# Designing a nanobody against a DUF2922 protein

The target is a DUF2922 domain-containing protein from Lachnospiraceae.

Target sequence: MEITKRSLVLVFGTPAGKEETITISNPGESLEGTQIKAVMDTVLATGAVGEKSAVDSIVGAKYVIQQVDEVNLEQA

Starting nanobody, numbered sequentially along the chain: QVQLQESGGGLVQSGGSLRLSCAASRNLDEYIGMGWYRQAPGNQRELVASIWNNGRTYYVDSVKGRFTISRDIAENTVYLQMNSLNPEDTAVYYCKGQLIEYGPVVDYWGKGTQVTVSS

Predicted complex (target, then binder):
């Protein structure tokens, strides 16, 4: 049984009342909630690359973990 | 070990087109977003266009309708298609990527590629 993929999912709200989601693949070590909040605050202030941000609120964040259990098809 | 490398700059006549490429050393979906900046002599480096991890794009007003940012996740490359170029577009163009490194957001920059538009 092995974890094969970890993603960090950041969910923001827009002025129009919709949600924008950023999914970061292969995030490093698990960050504390306050560190993730600081990242999301940066996106609110400067967008993803220093542009005028399209989002104005934080909805939430989560790690999504995929695990694969191989099934042996050559059974006795 | 994060590297961004621009290419595709050069000399072009007014009204012409160029396509810039930015090859990334990490998979594009590891970045929060990527973008293109430019700096003309004597000016500050300014944002031109950006693309979020989820594909959302943004353009400054001076390039809307003329420039298109795009990416190819399989090729790990971000592009800037520049059409209807004019001399005021002359600058060094830089690729920027933002990553989460140990908690803080960290910016990474390429070395730049020169674009020169003659009248």

Every structure and binding outcome here is a computed prediction, with no experimental measurement behind it.

## The base of CDR3, with CDR1 and CDR2

Q: Is Lys96→Val, at the base of CDR3, predicted to be harmful or helpful?

A: Helpful, apparently, and this mutant becomes the incumbent, the best design so far. Valine still rests against target Val49 but gives up lysine's hydrogen bond to that residue's backbone, a bond binder Gln98 also loses. Binder Ser50 trades its Val49 contact for a hydrogen bond to target Glu51. A compact, uncharged side chain probably suits this hydrophobic spot.

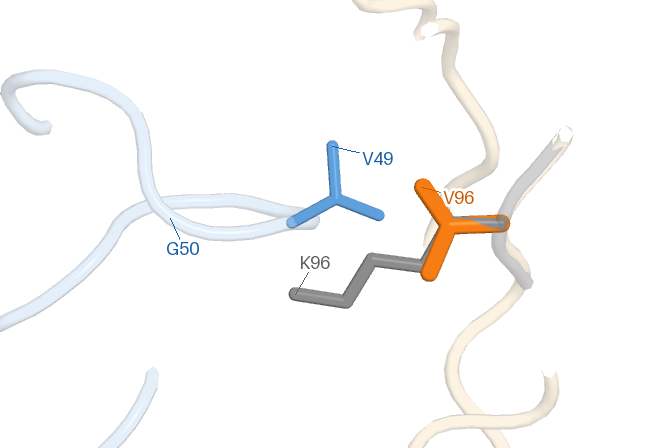
Lys96→Val beside target Val49 and Gly50, with the old side chain gray, the new one orange and target residues blue. The close-ups each come from a single predicted structure, whose polar contacts are dashed; the text goes by what most predictions agree on, which may be fewer bonds.

Q: Does Glu30→Leu/Asn54→Leu hurt predicted binding?

A: Yes, badly, and no reliable bound structure emerges. In CDR1, Glu30 lay against target Asn26, while Asn54 in CDR2 hydrogen-bonded to target Glu20 and the Thr21 backbone. Leucine's side chain cannot make such bonds, which may matter, but neither swap is tested alone.

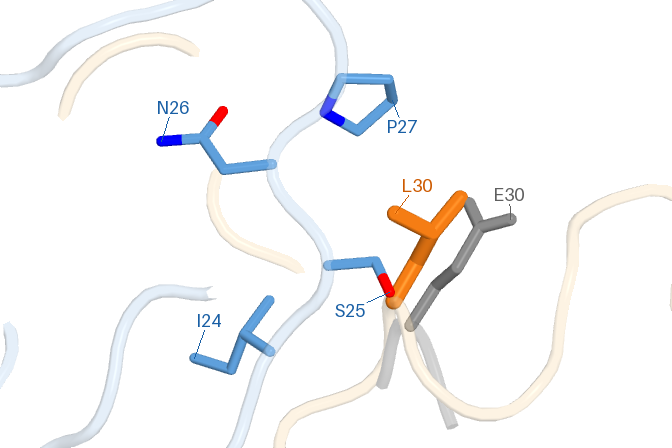
Glu30→Leu near target Ile24, Ser25, Asn26 and Pro27.

Q: Can you tell me whether modelled binding gets worse or better with Met34→Ile/Trp52→Phe?

A: Much worse, most likely. In CDR2, Trp52 spread across target Ile22, Val43, Gly47, Ala48, Ala54 and Val55 and hydrogen-bonded to Glu51. Phenylalanine, smaller and lacking the ring NH, keeps only Ala48. Binder position 34 just grazes target Val49 either way, so losing tryptophan is the likelier cause.

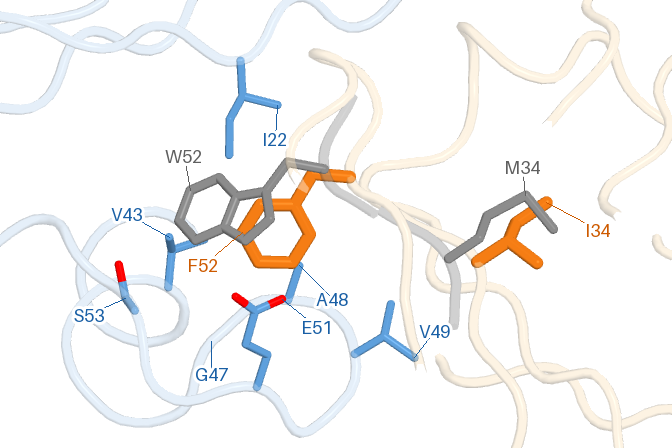
Trp52→Phe/Met34→Ile among target Ile22, Val43, Ala48, Val49 and Glu51.

## CDR3 and the flanks of CDR2

Q: Would you categorise Tyr102→His, in CDR3, as affinity-enhancing, affinity-reducing or affinity-neutral?

A: Affinity-neutral, by prediction, so the incumbent stays. Tyrosine only brushed target Glu29, Leu31 and Gln35, and histidine still brushes Leu31 and Gln35. Such a peripheral ring seems to contribute little.

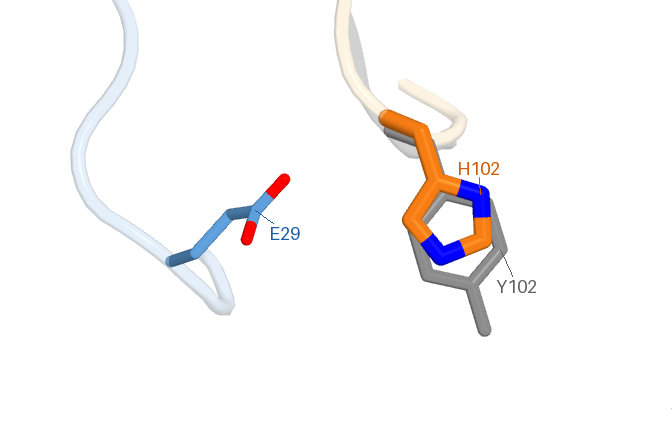
Tyr102→His near target Glu29.

Q: Is Tyr58→Ser/Val105→Ala expected to be harmful or helpful?

A: Very harmful, apparently. In CDR2, Ser58 still meets target Glu51, as tyrosine did. In CDR3, Ala105 keeps target Thr42 but no longer reaches Val39. Binder Glu30 and Trp52 also lose contacts, while Ile100 and Pro104 gain some. Shrinking both side chains may loosen the fit, though the blame cannot be divided.

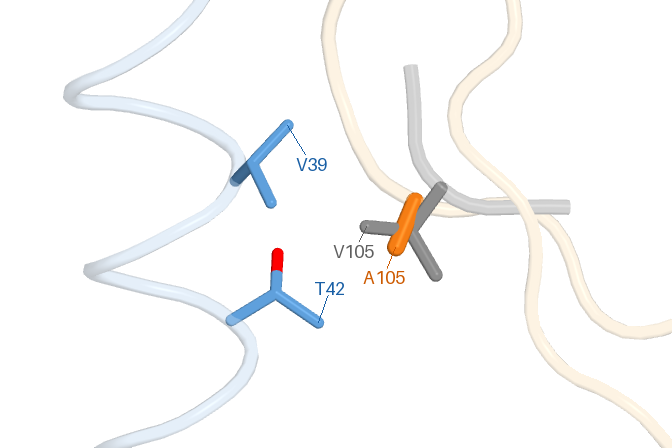
Val105→Ala beside target Val39 and Thr42.

Q: Does Gln98→Asn, in CDR3, hurt binding in the model?

A: No, predicted binding is essentially unchanged, and the swap is not kept. Glutamine lay against target Ala48 and Val49, whereas the shorter asparagine hydrogen-bonds to the Ala48 backbone. The exchange of packing for a polar bond seems roughly even.

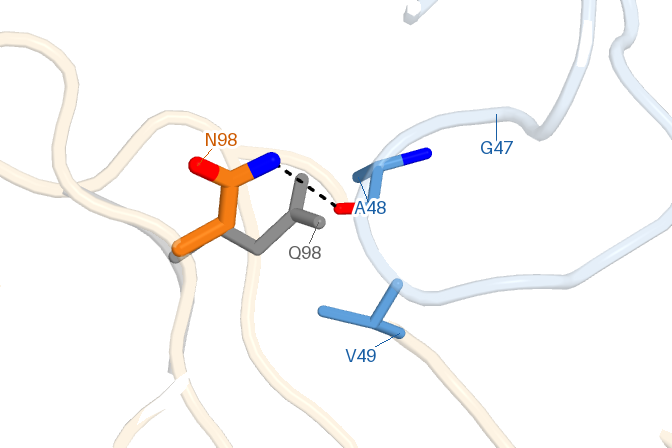
Gln98→Asn beside target Gly47, Ala48 and Val49.

Q: Does predicted binding get worse or better with Ser50→Lys, in CDR2?

A: Far worse, most likely, with no dependable pose for the complex. Serine hydrogen-bonded to target Glu51. Lysine might seem a natural partner for that acid, but it is probably too long for the space.

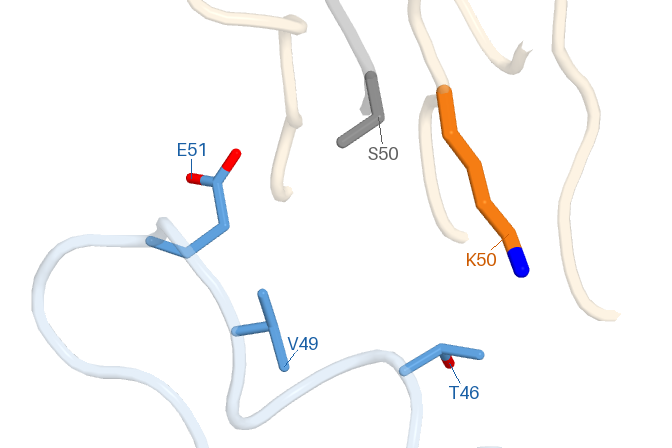
Ser50→Lys near target Thr46, Val49 and Glu51.

Q: Is the CDR3 mutant Gln98→Met/Gly103→Pro affinity-enhancing, affinity-reducing or affinity-neutral?

A: Affinity-neutral in the model, so neither swap is retained. Met98 keeps glutamine's contact with target Ala48 but not Val49. Gly103 skimmed target Leu31, Gln35 and Val39, and proline makes no lasting contact. Both positions appear fairly tolerant.

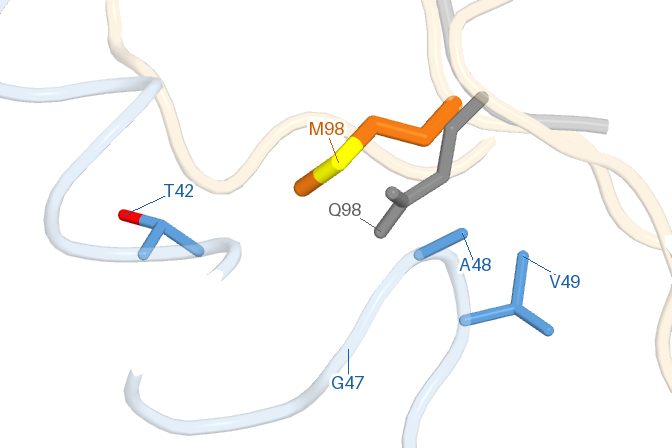
Gln98→Met beside target Thr42, Gly47, Ala48 and Val49.

## Around the target's Ala48 and Val49

Q: Is Val96→Lys/Val105→Pro predicted to be harmful or helpful?

A: Harmful, apparently. Lys96 regains its hydrogen bond to the target's Val49 backbone, and Pro105 touches target Val39 and Thr42 just as valine did. The contacts reveal no obvious loss. The first mutant points to lysine as the cost, although proline may contribute.

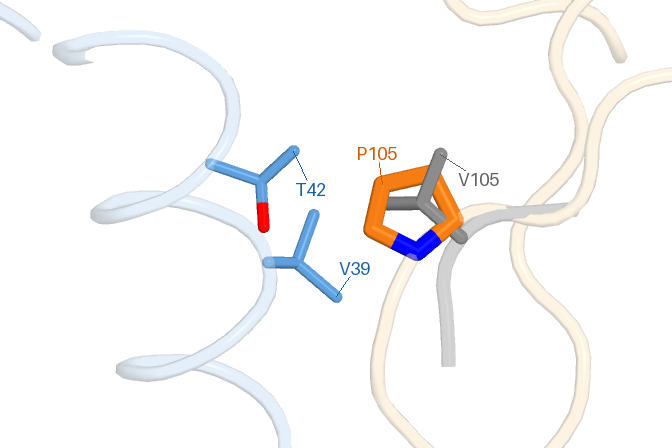
Val105→Pro beside target Val39 and Thr42.

Q: Does Ile32→Thr/Val96→Thr hurt computed binding?

A: Yes, severely, and the model finds no convincing pose. In CDR1, Ile32 sat lightly against target Ile22, Ile24, Val39, Val43 and Ala48, while binder Val96 rested on target Val49. Each threonine brings a hydroxyl into hydrophobic surroundings, a plausible penalty at either site.

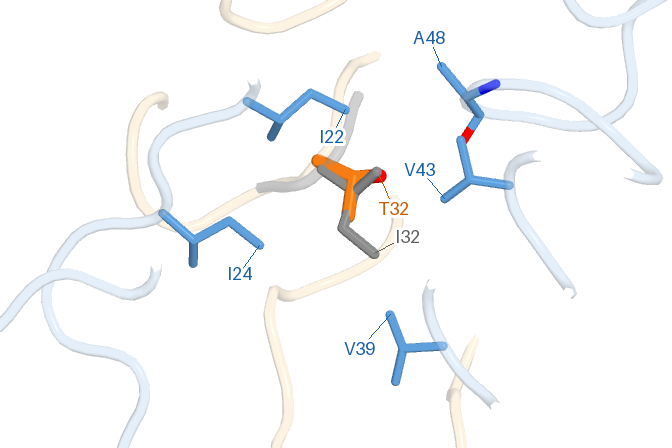
Ile32→Thr laid onto the incumbent's pose, among target Ile22, Ile24, Val39, Val43 and Ala48.

Q: Can you tell me whether predicted binding gets worse or better with Gln98→Ser/Tyr102→His?

A: Better, most likely, and both swaps enter the new incumbent. Ser98 replaces glutamine's packing with a hydrogen bond to the target's Ala48 backbone, and binder Ile32 settles against Ala48. His102 remains peripheral and was neutral alone, which points to serine. Asparagine made the same bond without benefit, so serine's smaller size may be what counts.

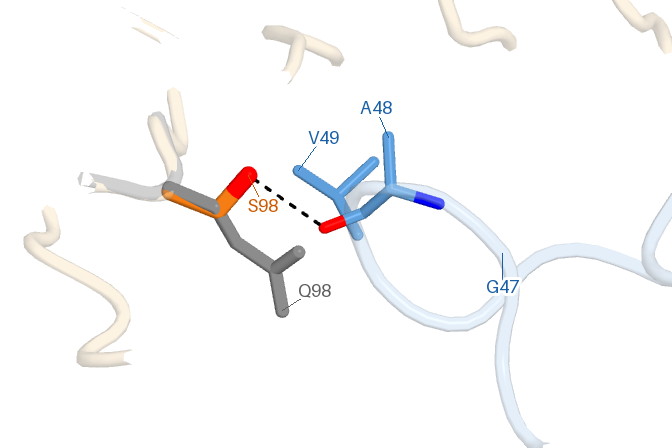
Gln98→Ser beside target Gly47, Ala48 and Val49.

Q: How would you categorise Arg56→Lys/Val96→Lys: affinity-enhancing, affinity-reducing or affinity-neutral?

A: Strongly affinity-reducing, by prediction. In CDR2, Lys56 preserves arginine's salt bridge to target Glu20 but loses its contact with Ala54. Lys96 lies against target Val49 without a hydrogen bond, perhaps leaving its charge poorly satisfied. Lysine at 96 is already suspect, so arginine's own worth stays uncertain.

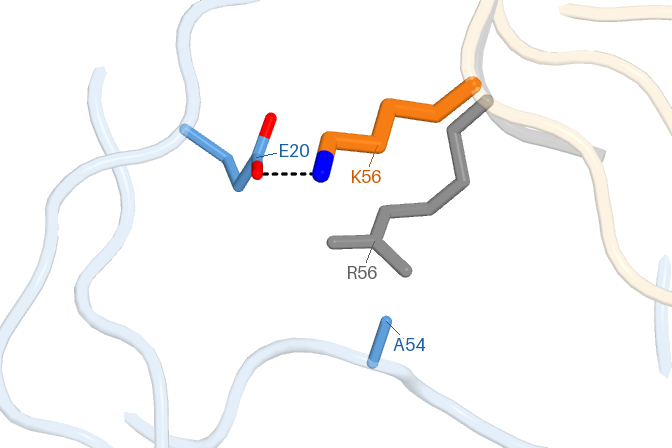
Arg56→Lys beside target Glu20 and Ala54.

## The rim and floor of the interface

Q: Is Asp29→Tyr/Pro104→Gly expected to be harmful or helpful?

A: Helpful, apparently, and this mutant takes over as incumbent. In CDR1, Tyr29 keeps aspartate's backbone-to-backbone hydrogen bond with target Ser25. In CDR3, Pro104 had no stable contact, and glycine merely grazes target Val39. These small differences do not explain the gain, and neither swap can claim it alone.

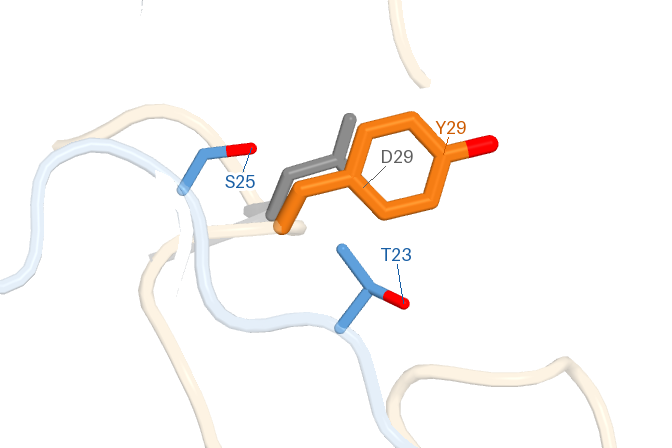
Asp29→Tyr beside target Thr23 and Ser25.

Q: Does Val105→Thr hurt predicted binding?

A: No, it is essentially unchanged, and valine stays. Threonine, similar in shape, holds on to target Thr42 but lets go of Val39. Losing that contact is therefore unlikely, by itself, to explain the earlier Tyr58→Ser/Val105→Ala result.

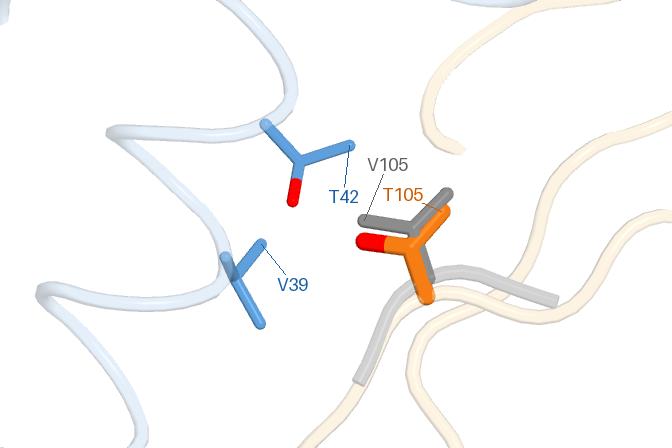
Val105→Thr beside target Val39 and Thr42.

Q: Does modelled binding get worse or better with Tyr29→Asp/Val96→Lys?

A: Much worse, most likely. Asp29 adds packing and another hydrogen bond at target Ser25, and Lys96 bonds to the target's Ala48 backbone. Yet binder Ser50 and Trp52 both lose their hydrogen bonds to target Glu51, and Trp52 leaves Ala48. Added bonds may not repay a disturbed core, though either swap could be responsible.

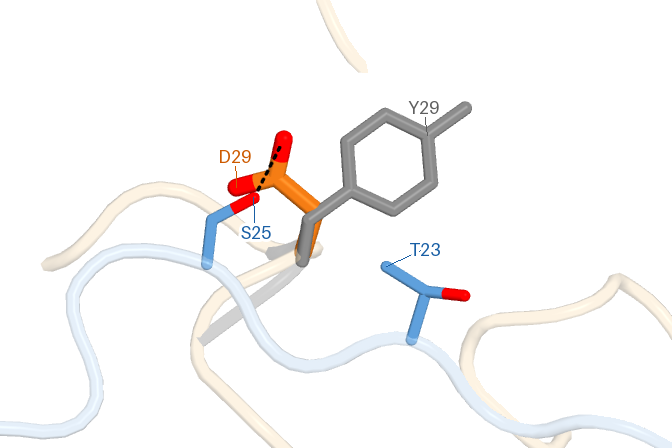
Tyr29→Asp beside target Thr23 and Ser25.

Q: Would you call Gly35→Met, in CDR1, affinity-enhancing, affinity-reducing or affinity-neutral?

A: Sharply affinity-reducing, in the model. Methionine presses on target Val49, which glycine hardly reached. Binder Tyr37 loses its hydrogen bond to the Val49 backbone, and binder Leu47 and Ser50 shift away from target Glu51 toward Gly50 and Val49. Glycine probably leaves room that the target's loop needs.

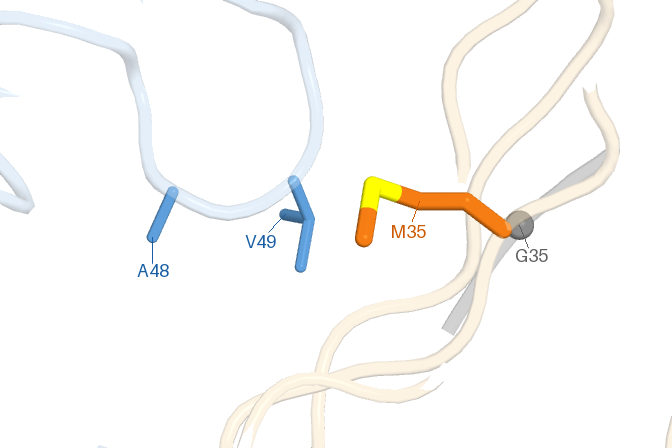
Gly35→Met beside target Ala48 and Val49.

Q: Is Ser50→Gly/Gly103→Ala predicted to be harmful or helpful?

A: Very harmful, apparently. Without serine's hydroxyl, binder position 50 loses its bond to target Glu51, while Ala103 gains packing on target Gln35. Binder Tyr37, Leu47 and Trp52 also lose contacts, with target Val49, Glu51 and Val43 respectively. Since position 103 earlier tolerated proline, removing serine is the likelier cause.

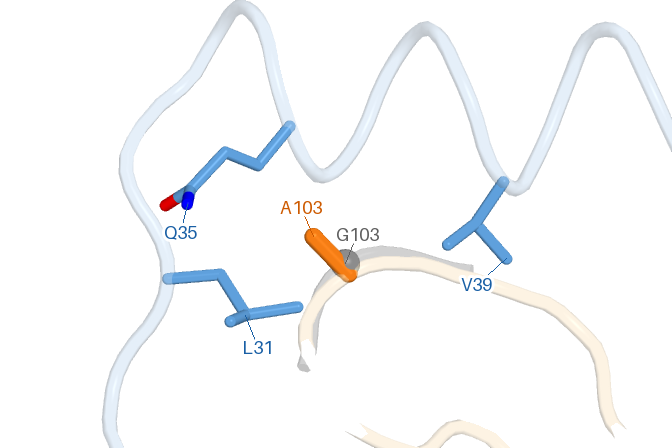
Gly103→Ala near target Leu31, Gln35 and Val39.

## What the target wants

The best design carries Asp29→Tyr/Lys96→Val/Gln98→Ser/Tyr102→His/Pro104→Gly. It is predicted to bind far better than the start, with a confidently modelled interface.

Final sequence: QVQLQESGGGLVQSGGSLRLSCAASRNLYEYIGMGWYRQAPGNQRELVASIWNNGRTYYVDSVKGRFTISRDIAENTVYLQMNSLNPEDTAVYYCVGSLIEHGGVVDYWGKGTQVTVSS

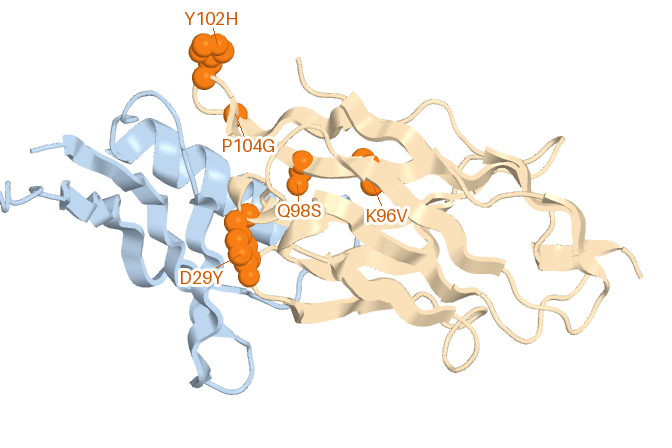
The final complex, with the target pale blue, the binder pale orange and side chains that differ from the start as orange spheres.

The predictions favor a close, largely uncharged fit around the target's Ala48 and Val49. On the binder, that means valine at 96, glycine at 35, a hydrophobic residue at 32, and Tyr37 and a small Ser98 bonding to the target's backbone. They also favor Ser50 and Trp52 holding target Glu51, with tryptophan's broad ring covering the hydrophobic patch around target Ile22, Val43 and Val55.

Along the target's Glu20 to Ser25 strand, the favored design keeps polar partners in binder Asn53, Asn54 and Arg56, plus a backbone bond from Tyr29. Binder Ile100 and Val105 cover the target's helix at Val39 and Thr42, with threonine acceptable at 105. Binder positions 102 and 103 seem more forgiving.

The predictions argue against lysine at 96 or 50 and bulk at 35. Paired swaps suggest, less firmly, avoiding a smaller ring at 52, a lost hydroxyl at 50, leucines at 30 and 54, threonines at 32 and 96, and shrinking 58 and 105 together.